# Side-chain changes in a minibinder against a putative restriction endonuclease

The target is a putative restriction endonuclease domain-containing protein from Cyanobacteriota.

Target sequence: MVATKLSLADFLSLDTGPETRCEFVDGKIVEMPPENEENVVIGGYLVAQFLEILPFEQVRQGKTELIVAGRVRIPDFMVLSEELVTALDGRSRSTITEDMPAPLLVVEVVSPGKVNEDRDYRYKRSDYAVRGIPEYWIVDLAKAKVTVLMLVDGLYEDQESQGEAVLTSPQFRGLRLTVAKVFSPKS

Starting binder sequence: MKFPKEYMTEKQKKIAEEIEKLYEELEKKGMKKYIALVEDAMEDHLPTEKSLKQLLEAVKKALAR

In silico complex, binder last:
């Protein structure tokens, strides 16, 4: 359980096996638990909605690694620019490196609890802002809200939405989502 | 507040120290949101040269306004 701190390069050279998703945080490998069913359904709904307005190569659900602030994250959902798709083409590992353009959108579905909330609302918020990610969504099932964070002058400005409120994204103007639909896409 | 430097290269330490100087200026000016941005990075050990350069650039831009 007490692991020697690894470098980022050490982590990226490891083969953790096809059945294990791992993040890399502050020199430590973090095994990701199986996804919560509701989170998987939300992610699938987002894929379906974004595919109405984007090519499939730009839409990523839970598989592509993102290097930010020396950490390796696997965001629940991302939208990539055409330039970033091109940068990844032909790579054996689906990893957005620090040399590549930032994704256009990162979405994280928040697990309840202070540690998880601090991770998404505080630490990831800071890391993603420094990485230059133009738009970050925090989907919070426990609090029944979606926070849309738009990068302005190196900091996120956030807008919380609940209920039947429409999610507004200047980058994705053809997208018509309500918070209620995100949390209950079958109804 | 300072970056932990145990695992930094000399290049990384140099950038981190520059950020620490500008962090003092952020504190003097009471720029709370940028102070928090830097403090979060200090707590989470930003180990790559590129991530430190990105933070340094963001802080410089904030102070130039």

All structures and binding effects here are predicted by computation, not measured in a laboratory.

## 1. Mutant p.Asp44Asn, p.His45Ile, p.Gln54Asn

With p.Asp44Asn, p.His45Ile and p.Gln54Asn in the binder, we'd expect much stronger binding than the starting design's.

Binder Asp44, in a loop, forms a salt bridge with target Arg71 but lies near the target's negatively charged Asp26 and Asp127. Neutral Asn44 probably relieves that repulsion, and it hydrogen-bonds to target Arg71, Ser126, Asp127 and the Tyr123 backbone.

Binder His45 and Gln54 only graze the target. Their replacements engage a target helix: Ile45 rests against its Ser126 and Val130, while Asn54, in binder helix 3, touches Val130 and hydrogen-bonds to its backbone. The binder also shifts, and no single change can take the credit. This mutant becomes the reference, the design on which further changes are made and judged.

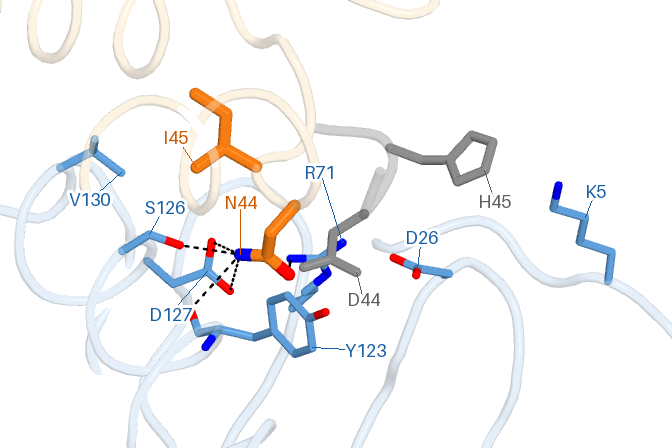
Binder changes p.Asp44Asn and p.His45Ile, with old side chains gray and new ones orange, appear among blue target residues including Asp26, Arg71, Asp127 and Val130. These views use one predicted model apiece and draw its polar contacts as dashes; the text goes by what most predictions agree on, which may be fewer bonds.

## 2. Mutant p.Lys33Met, p.Ser51Thr, p.Arg65Tyr

For p.Lys33Met, p.Ser51Thr and p.Arg65Tyr, predicted affinity is much higher.

In binder helix 3, Ser51 hardly reaches the target, whereas Thr51 hydrogen-bonds to target Glu98 and the Ala69 backbone and nestles against that alanine. Threonine's extra methyl may add packing while orienting the hydroxyl. In helix 2, Met33 trades a salt bridge with target Glu157 for contact with target Leu155. Terminal Tyr65 loses the arginine's bridge to target Asp153 and finds no lasting partner.

The binder shifts again: Asn44 now hydrogen-bonds to the target's Ala69 backbone, and Ile45 lies against target Lys5. All three changes pass into the new reference.

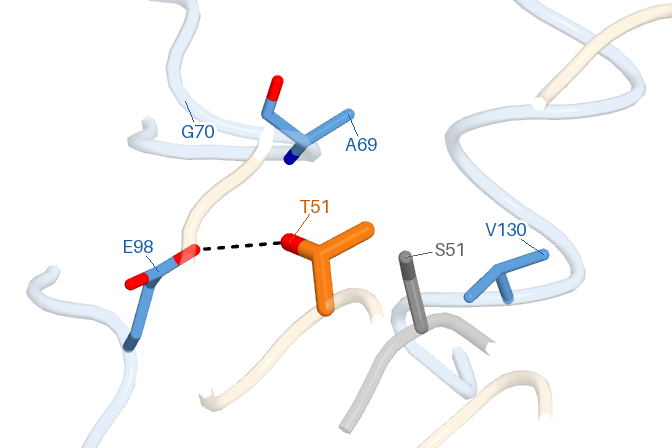
Binder change p.Ser51Thr is shown with target Ala69, Gly70, Glu98 and Val130.

## 3. Mutant p.Leu46Asn, p.Thr48Lys

For p.Leu46Asn with p.Thr48Lys, the computed binding verdict is strongly unfavorable.

In the binder's loop, Leu46 leans on target Asp26 and Thr48 hydrogen-bonds to target Glu98. Lysine offers a complementary charge, but may be too long to replace that close hydroxyl contact. The mutant cannot be placed reliably on the target, so this reasoning rests on the reference, which stays.

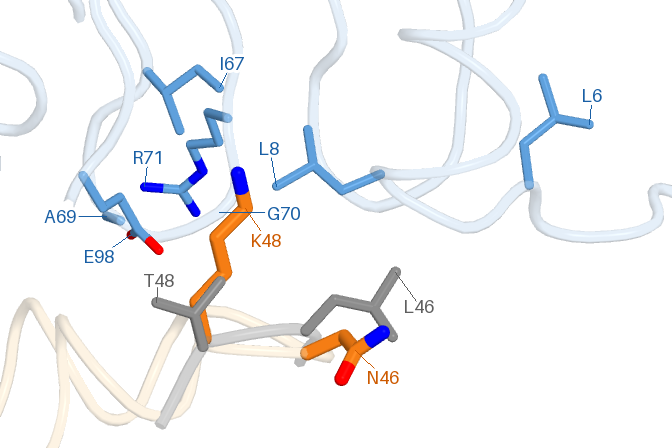
Binder changes p.Thr48Lys and p.Leu46Asn are overlaid on the reference pose near target Leu6, Ala69 and Glu98.

## 4. Mutant p.Glu43Val, p.Thr51Arg

Together, p.Glu43Val and p.Thr51Arg are predicted to render the binder far less potent.

Binder Glu43, in helix 2, forms a salt bridge with target Arg122 and a hydrogen bond with target Tyr123. Valine's side chain can make neither, and arginine may crowd the space Thr51 occupies. No dependable pose emerges to check this, and both changes are dropped.

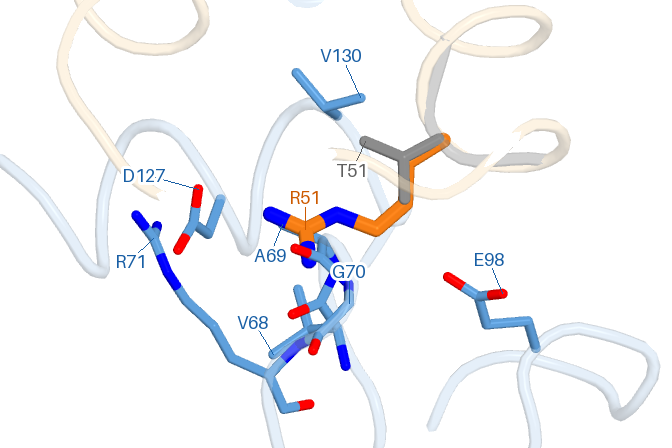
Binder change p.Thr51Arg is overlaid on the reference pose near target Ala69, Arg71 and Glu98.

## 5. Mutant p.Ile45Trp, p.Leu55Val

Against the reference, p.Ile45Trp and p.Leu55Val are predicted to leave a much poorer binder.

Binder Ile45 touches target Lys5, and Leu55 in helix 3 meets target Val130. Tryptophan may be too bulky for the loop, and valine too short to keep the hydrophobic contact. The new contacts are uncertain, and the reference stands.

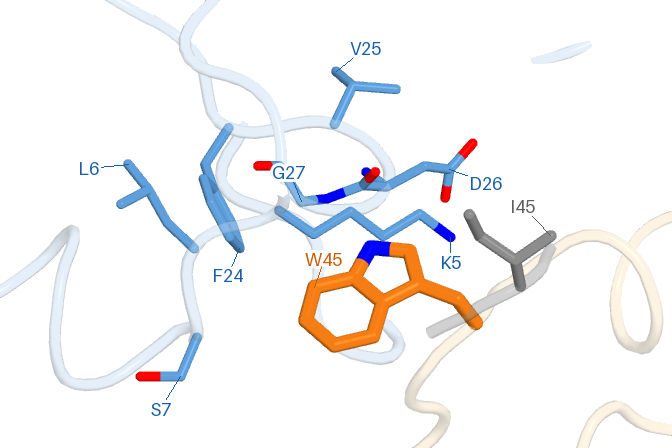
Binder change p.Ile45Trp is shown with target Lys5, Phe24 and Asp26.

## 6. Mutant p.Glu43Phe, p.Thr48His, p.Thr51Ile

Following p.Glu43Phe, p.Thr48His and p.Thr51Ile, modelled binding is greatly reduced.

Both binder threonines hydrogen-bond to target Glu98, and this mutant removes their hydroxyls along with the charge facing target Arg122. Losing polar contacts at separate sites is a plausible cause, though the mutant's placement is unresolved. None of the changes is kept.

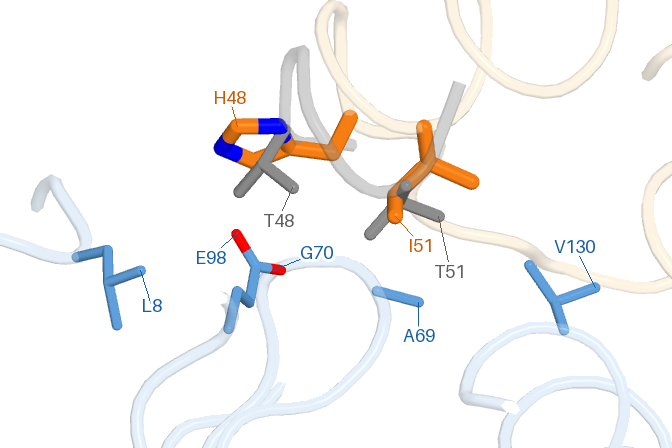
Binder changes p.Thr51Ile and p.Thr48His are shown with target Ala69, Glu98 and Val130.

## 7. Mutant p.Leu37Phe, p.Glu43Trp

For p.Leu37Phe with p.Glu43Trp, we'd expect binding far weaker than the reference's.

Binder Leu37, in helix 2, fits against target Ser126, Val130 and Leu155. Phenylalanine is also hydrophobic, but its rigid ring may not fit there, while Trp43 forfeits the salt bridge. Without a trustworthy pose, both explanations are tentative. The reference is retained.

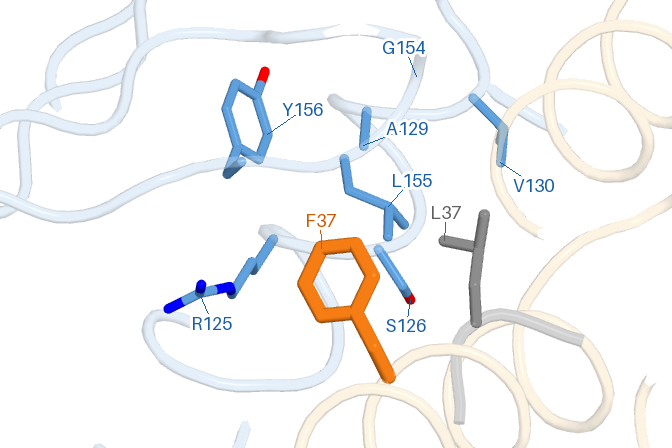
Binder change p.Leu37Phe is shown with target Ser126, Val130 and Leu155.

## 8. Mutant p.Glu43Asn, p.Leu55His

For p.Glu43Asn and p.Leu55His, predicted affinity is much lower.

Asparagine lacks the reach and charge that Glu43 presents to target Arg122, and histidine would put a polar ring where Leu55 meets target Val130. Either could matter, but the modelled complex is too uncertain to show how. Neither is carried forward.

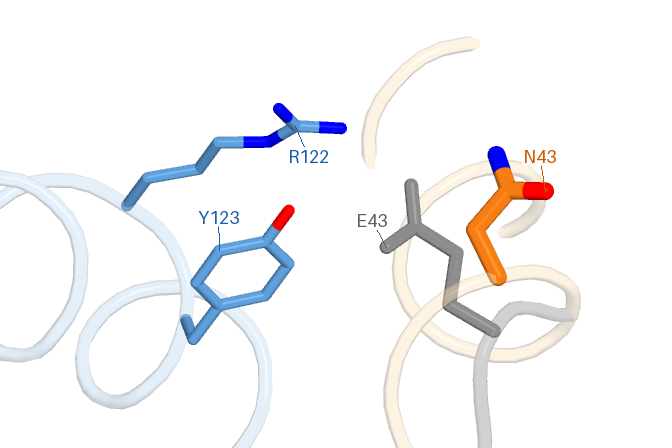
Binder change p.Glu43Asn is overlaid on the reference pose beside target Arg122 and Tyr123.

## 9. Mutant p.Ile35Leu, p.Leu37Glu, p.Lys50Gln

Looking at p.Ile35Leu, p.Leu37Glu and p.Lys50Gln, we find the predicted binding verdict strongly unfavorable.

Binder Glu37 gains a salt bridge with target Arg125 and still touches target Leu155, but gives up leucine's packing against target Ser126 and Val130. The binder moves, and its Tyr34 and Asp40 lose their hydrogen bonds to the target. Gln50, in helix 3, loses the lysine's contact with target Glu98, while position 35 in helix 2 has no stable contact either way.

The new salt bridge apparently cannot repay these losses, and the reference stays.

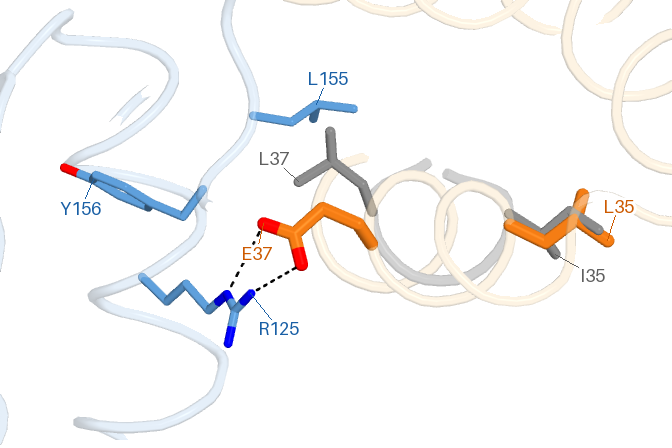
Binder changes p.Leu37Glu and p.Ile35Leu appear with target Arg125, Leu155 and Tyr156, with the old binder laid onto the new pose.

## 10. Mutant p.Tyr34Ala, p.Leu46Ile

The changes p.Tyr34Ala and p.Leu46Ile are expected to render the binder much less potent.

Binder Tyr34, in helix 2, lies against target Leu155 and hydrogen-bonds to the target's Asp153 backbone. Alanine has neither ring nor hydroxyl, and isoleucine's branching near the backbone may disturb the loop beside target Asp26. No clear binding mode emerges, and both are discarded.

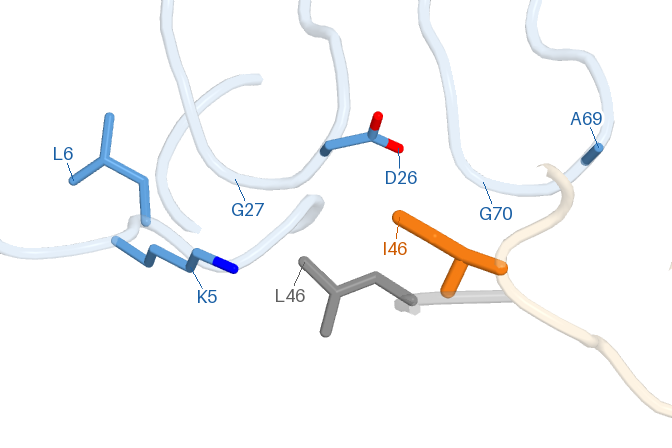
Binder change p.Leu46Ile is shown with target Lys5, Asp26 and Ala69.

## 11. Mutant p.Asp40Glu, p.Asn44Asp

Against the reference, p.Asp40Glu and p.Asn44Asp are predicted to give a far poorer binder.

Binder Asp40, in helix 2, forms a salt bridge with target Arg122 and a hydrogen bond with target Ser126. Glutamate keeps the charge but may overshoot these partners. Asp44 restores the charge that sat near target Asp26 and Asp127 in the starting design, so repulsion may return. The mutant's geometry is uncertain, and the reference holds.

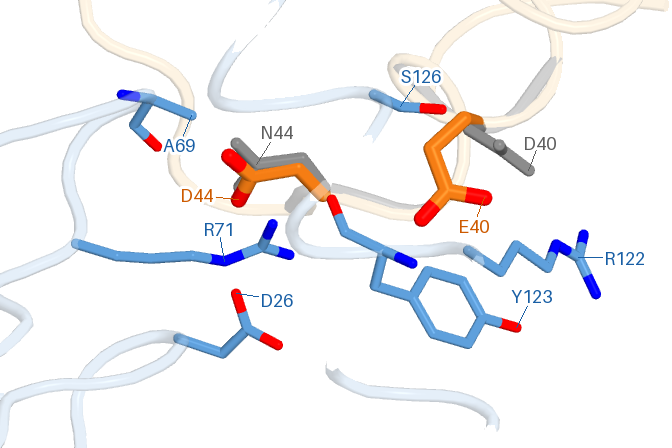
Binder changes p.Asp40Glu and p.Asn44Asp are overlaid on the reference pose near target Asp26, Arg71, Arg122 and Ser126.

## 12. Mutant p.Asp40Asn, p.Leu46Gly

Following p.Asp40Asn and p.Leu46Gly, computed binding is sharply reduced.

Asparagine matches Asp40 in size but cannot form its salt bridge with target Arg122. Glycine removes the side chain touching target Asp26 and may loosen the loop. There is no reliable structure to support either explanation, and neither change stays.

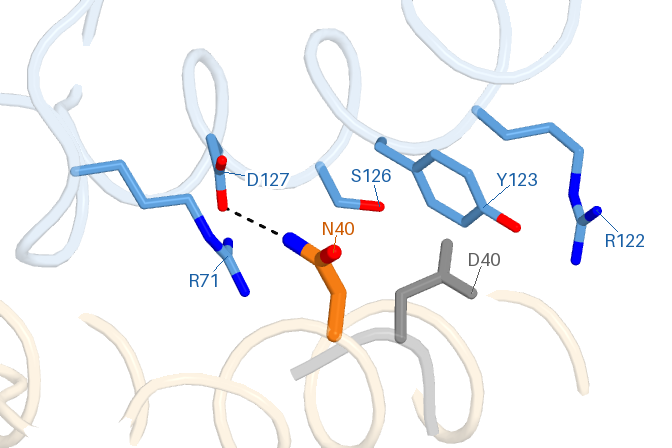
Binder change p.Asp40Asn is shown with target Arg122, Tyr123 and Ser126.

## 13. Mutant p.Asp40Ala, p.Ile45Gln, p.Leu46Ile

For p.Asp40Ala, p.Ile45Gln and p.Leu46Ile, we'd expect much weaker binding than the reference's.

Alanine removes the carboxylate serving target Arg122 and Ser126, while the loop changes may upset packing against target Lys5 and Asp26. The mutant finds no convincing placement and is set aside.

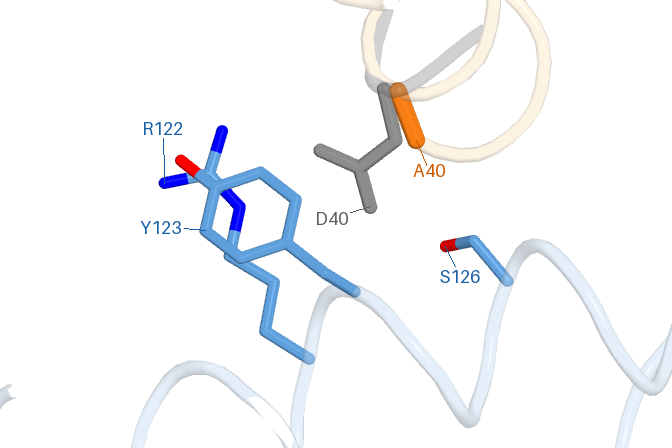
Binder change p.Asp40Ala is overlaid on the reference pose beside target Arg122, Tyr123 and Ser126.

## 14. Mutant p.Glu43Asp, p.Ile45Met, p.Leu55Tyr

For p.Glu43Asp, p.Ile45Met and p.Leu55Tyr, modelled affinity is far lower.

Binder Asp43 remains acidic but may fall short of target Arg122 and Tyr123. Methionine adds flexibility near target Lys5, and tyrosine adds bulk near target Val130. Shape may matter as much as chemical class, although the new contacts cannot be established. The reference is unchanged.

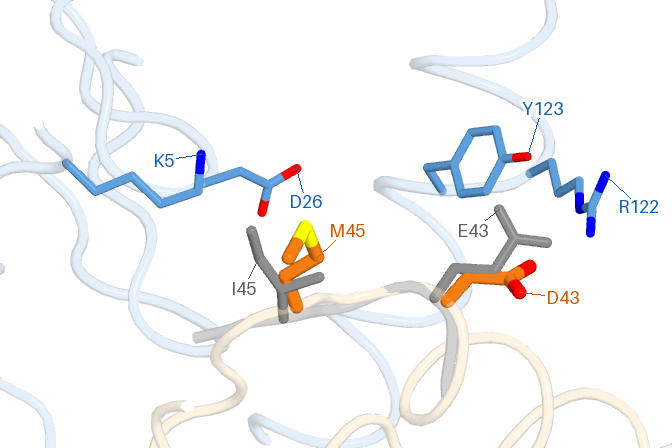
Binder changes p.Glu43Asp and p.Ile45Met are overlaid on the reference pose near target Lys5, Asp26, Arg122 and Tyr123.

## 15. Mutant p.Glu43Ile, p.Ile45Val, p.Thr48Lys

For p.Glu43Ile, p.Ile45Val and p.Thr48Lys, the computed binding verdict is heavily unfavorable.

The binder loses the carboxylate facing target Arg122 and the hydroxyl facing target Glu98, and valine offers target Lys5 less surface. With the pose in doubt and the changes combined, none can be blamed alone. All are dropped.

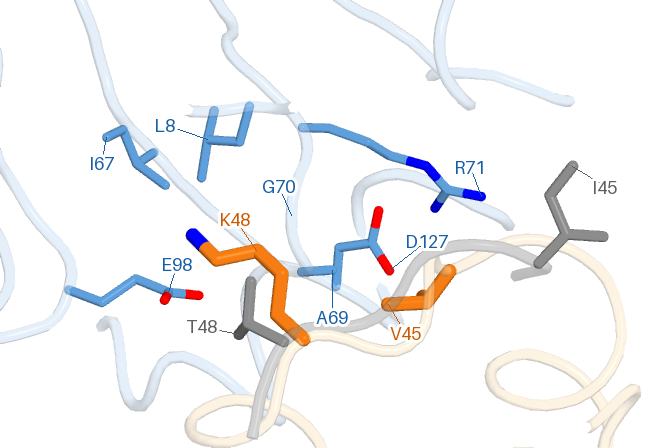
Binder changes p.Thr48Lys and p.Ile45Val are overlaid on the reference pose near target Ala69, Arg71 and Glu98.

## 16. Mutant p.Pro47Ala, p.Asn54Val

Together, p.Pro47Ala and p.Asn54Val are predicted to render the binder far less potent.

Binder Pro47 only brushes target Ala69, and valine seems a reasonable replacement for Asn54 beside target Val130, so the old contacts explain little. Proline may hold the loop in shape, but no credible pose is available to examine. The reference remains.

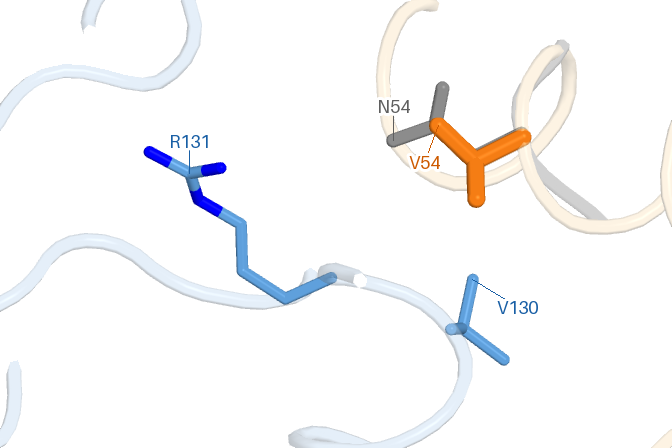
Binder change p.Asn54Val is overlaid on the reference pose beside target Val130 and Arg131.

## 17. Mutant p.Met33Lys, p.Lys50Gln

Against the reference, p.Met33Lys and p.Lys50Gln are predicted to leave a better binder.

Restored Lys33 lies against target Leu155 as methionine does, and Gln50 keeps the contact with target Glu98, so these contacts do not explain the gain. The result does suggest that Met33 is not essential to the gain in mutant 2, and that p.Lys50Gln is not the main liability in mutant 9. Both changes are kept.

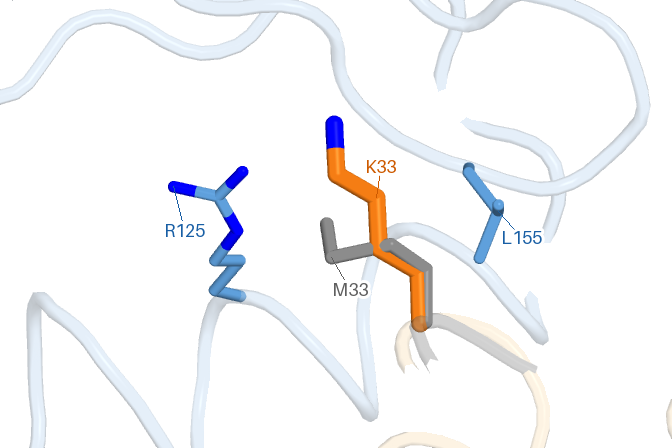
Binder change p.Met33Lys is shown with target Arg125 and Leu155.

## The resulting design and what the target wants

Mutant 17 is the best design overall, with far stronger predicted binding than the start. It carries p.Asp44Asn, p.His45Ile, p.Lys50Gln, p.Ser51Thr, p.Gln54Asn and p.Arg65Tyr, and its interface is modelled with confidence.

Final binder sequence: MKFPKEYMTEKQKKIAEEIEKLYEELEKKGMKKYIALVEDAMENILPTEQTLKNLLEAVKKALAY

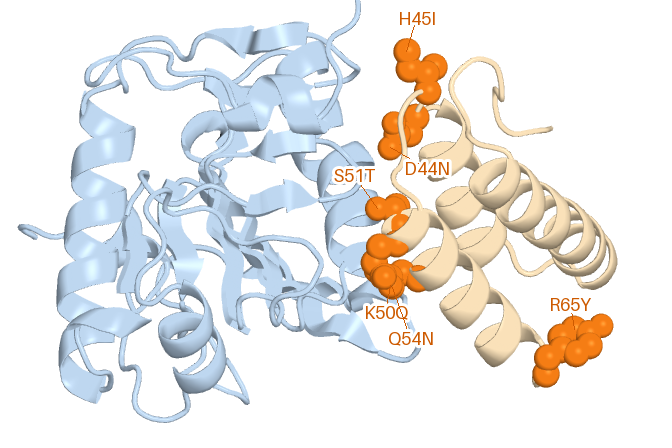
The whole final complex shows the target in pale blue and the binder in pale orange, with side chains that differ from the start as orange spheres.

The predictions favor covering target Val130 and Leu155 with medium-sized hydrophobic side chains, here binder Leu37 and Leu55. Beside them, binder Tyr34 and Asn54 combine packing with hydrogen bonds to the target's backbone. Target Arg122 is best met by acids of particular lengths, aspartate at binder position 40 and glutamate at 43.

In the binder's loop, the predictions favor neutral, polar Asn44 followed by aliphatic Ile45 and Leu46 near target Asp26. Small hydroxyl-bearing side chains, binder Thr48 and Thr51, suit target Glu98.

Every mutant combines changes, so these preferences are inferences. With that caution, the predictions argue against negative charge at binder positions 37 and 44, bulky aromatics at 37, 43, 45 and 55, long basic side chains at 48 and 51, and trimming away the side chains of Tyr34, Asp40 or Leu46.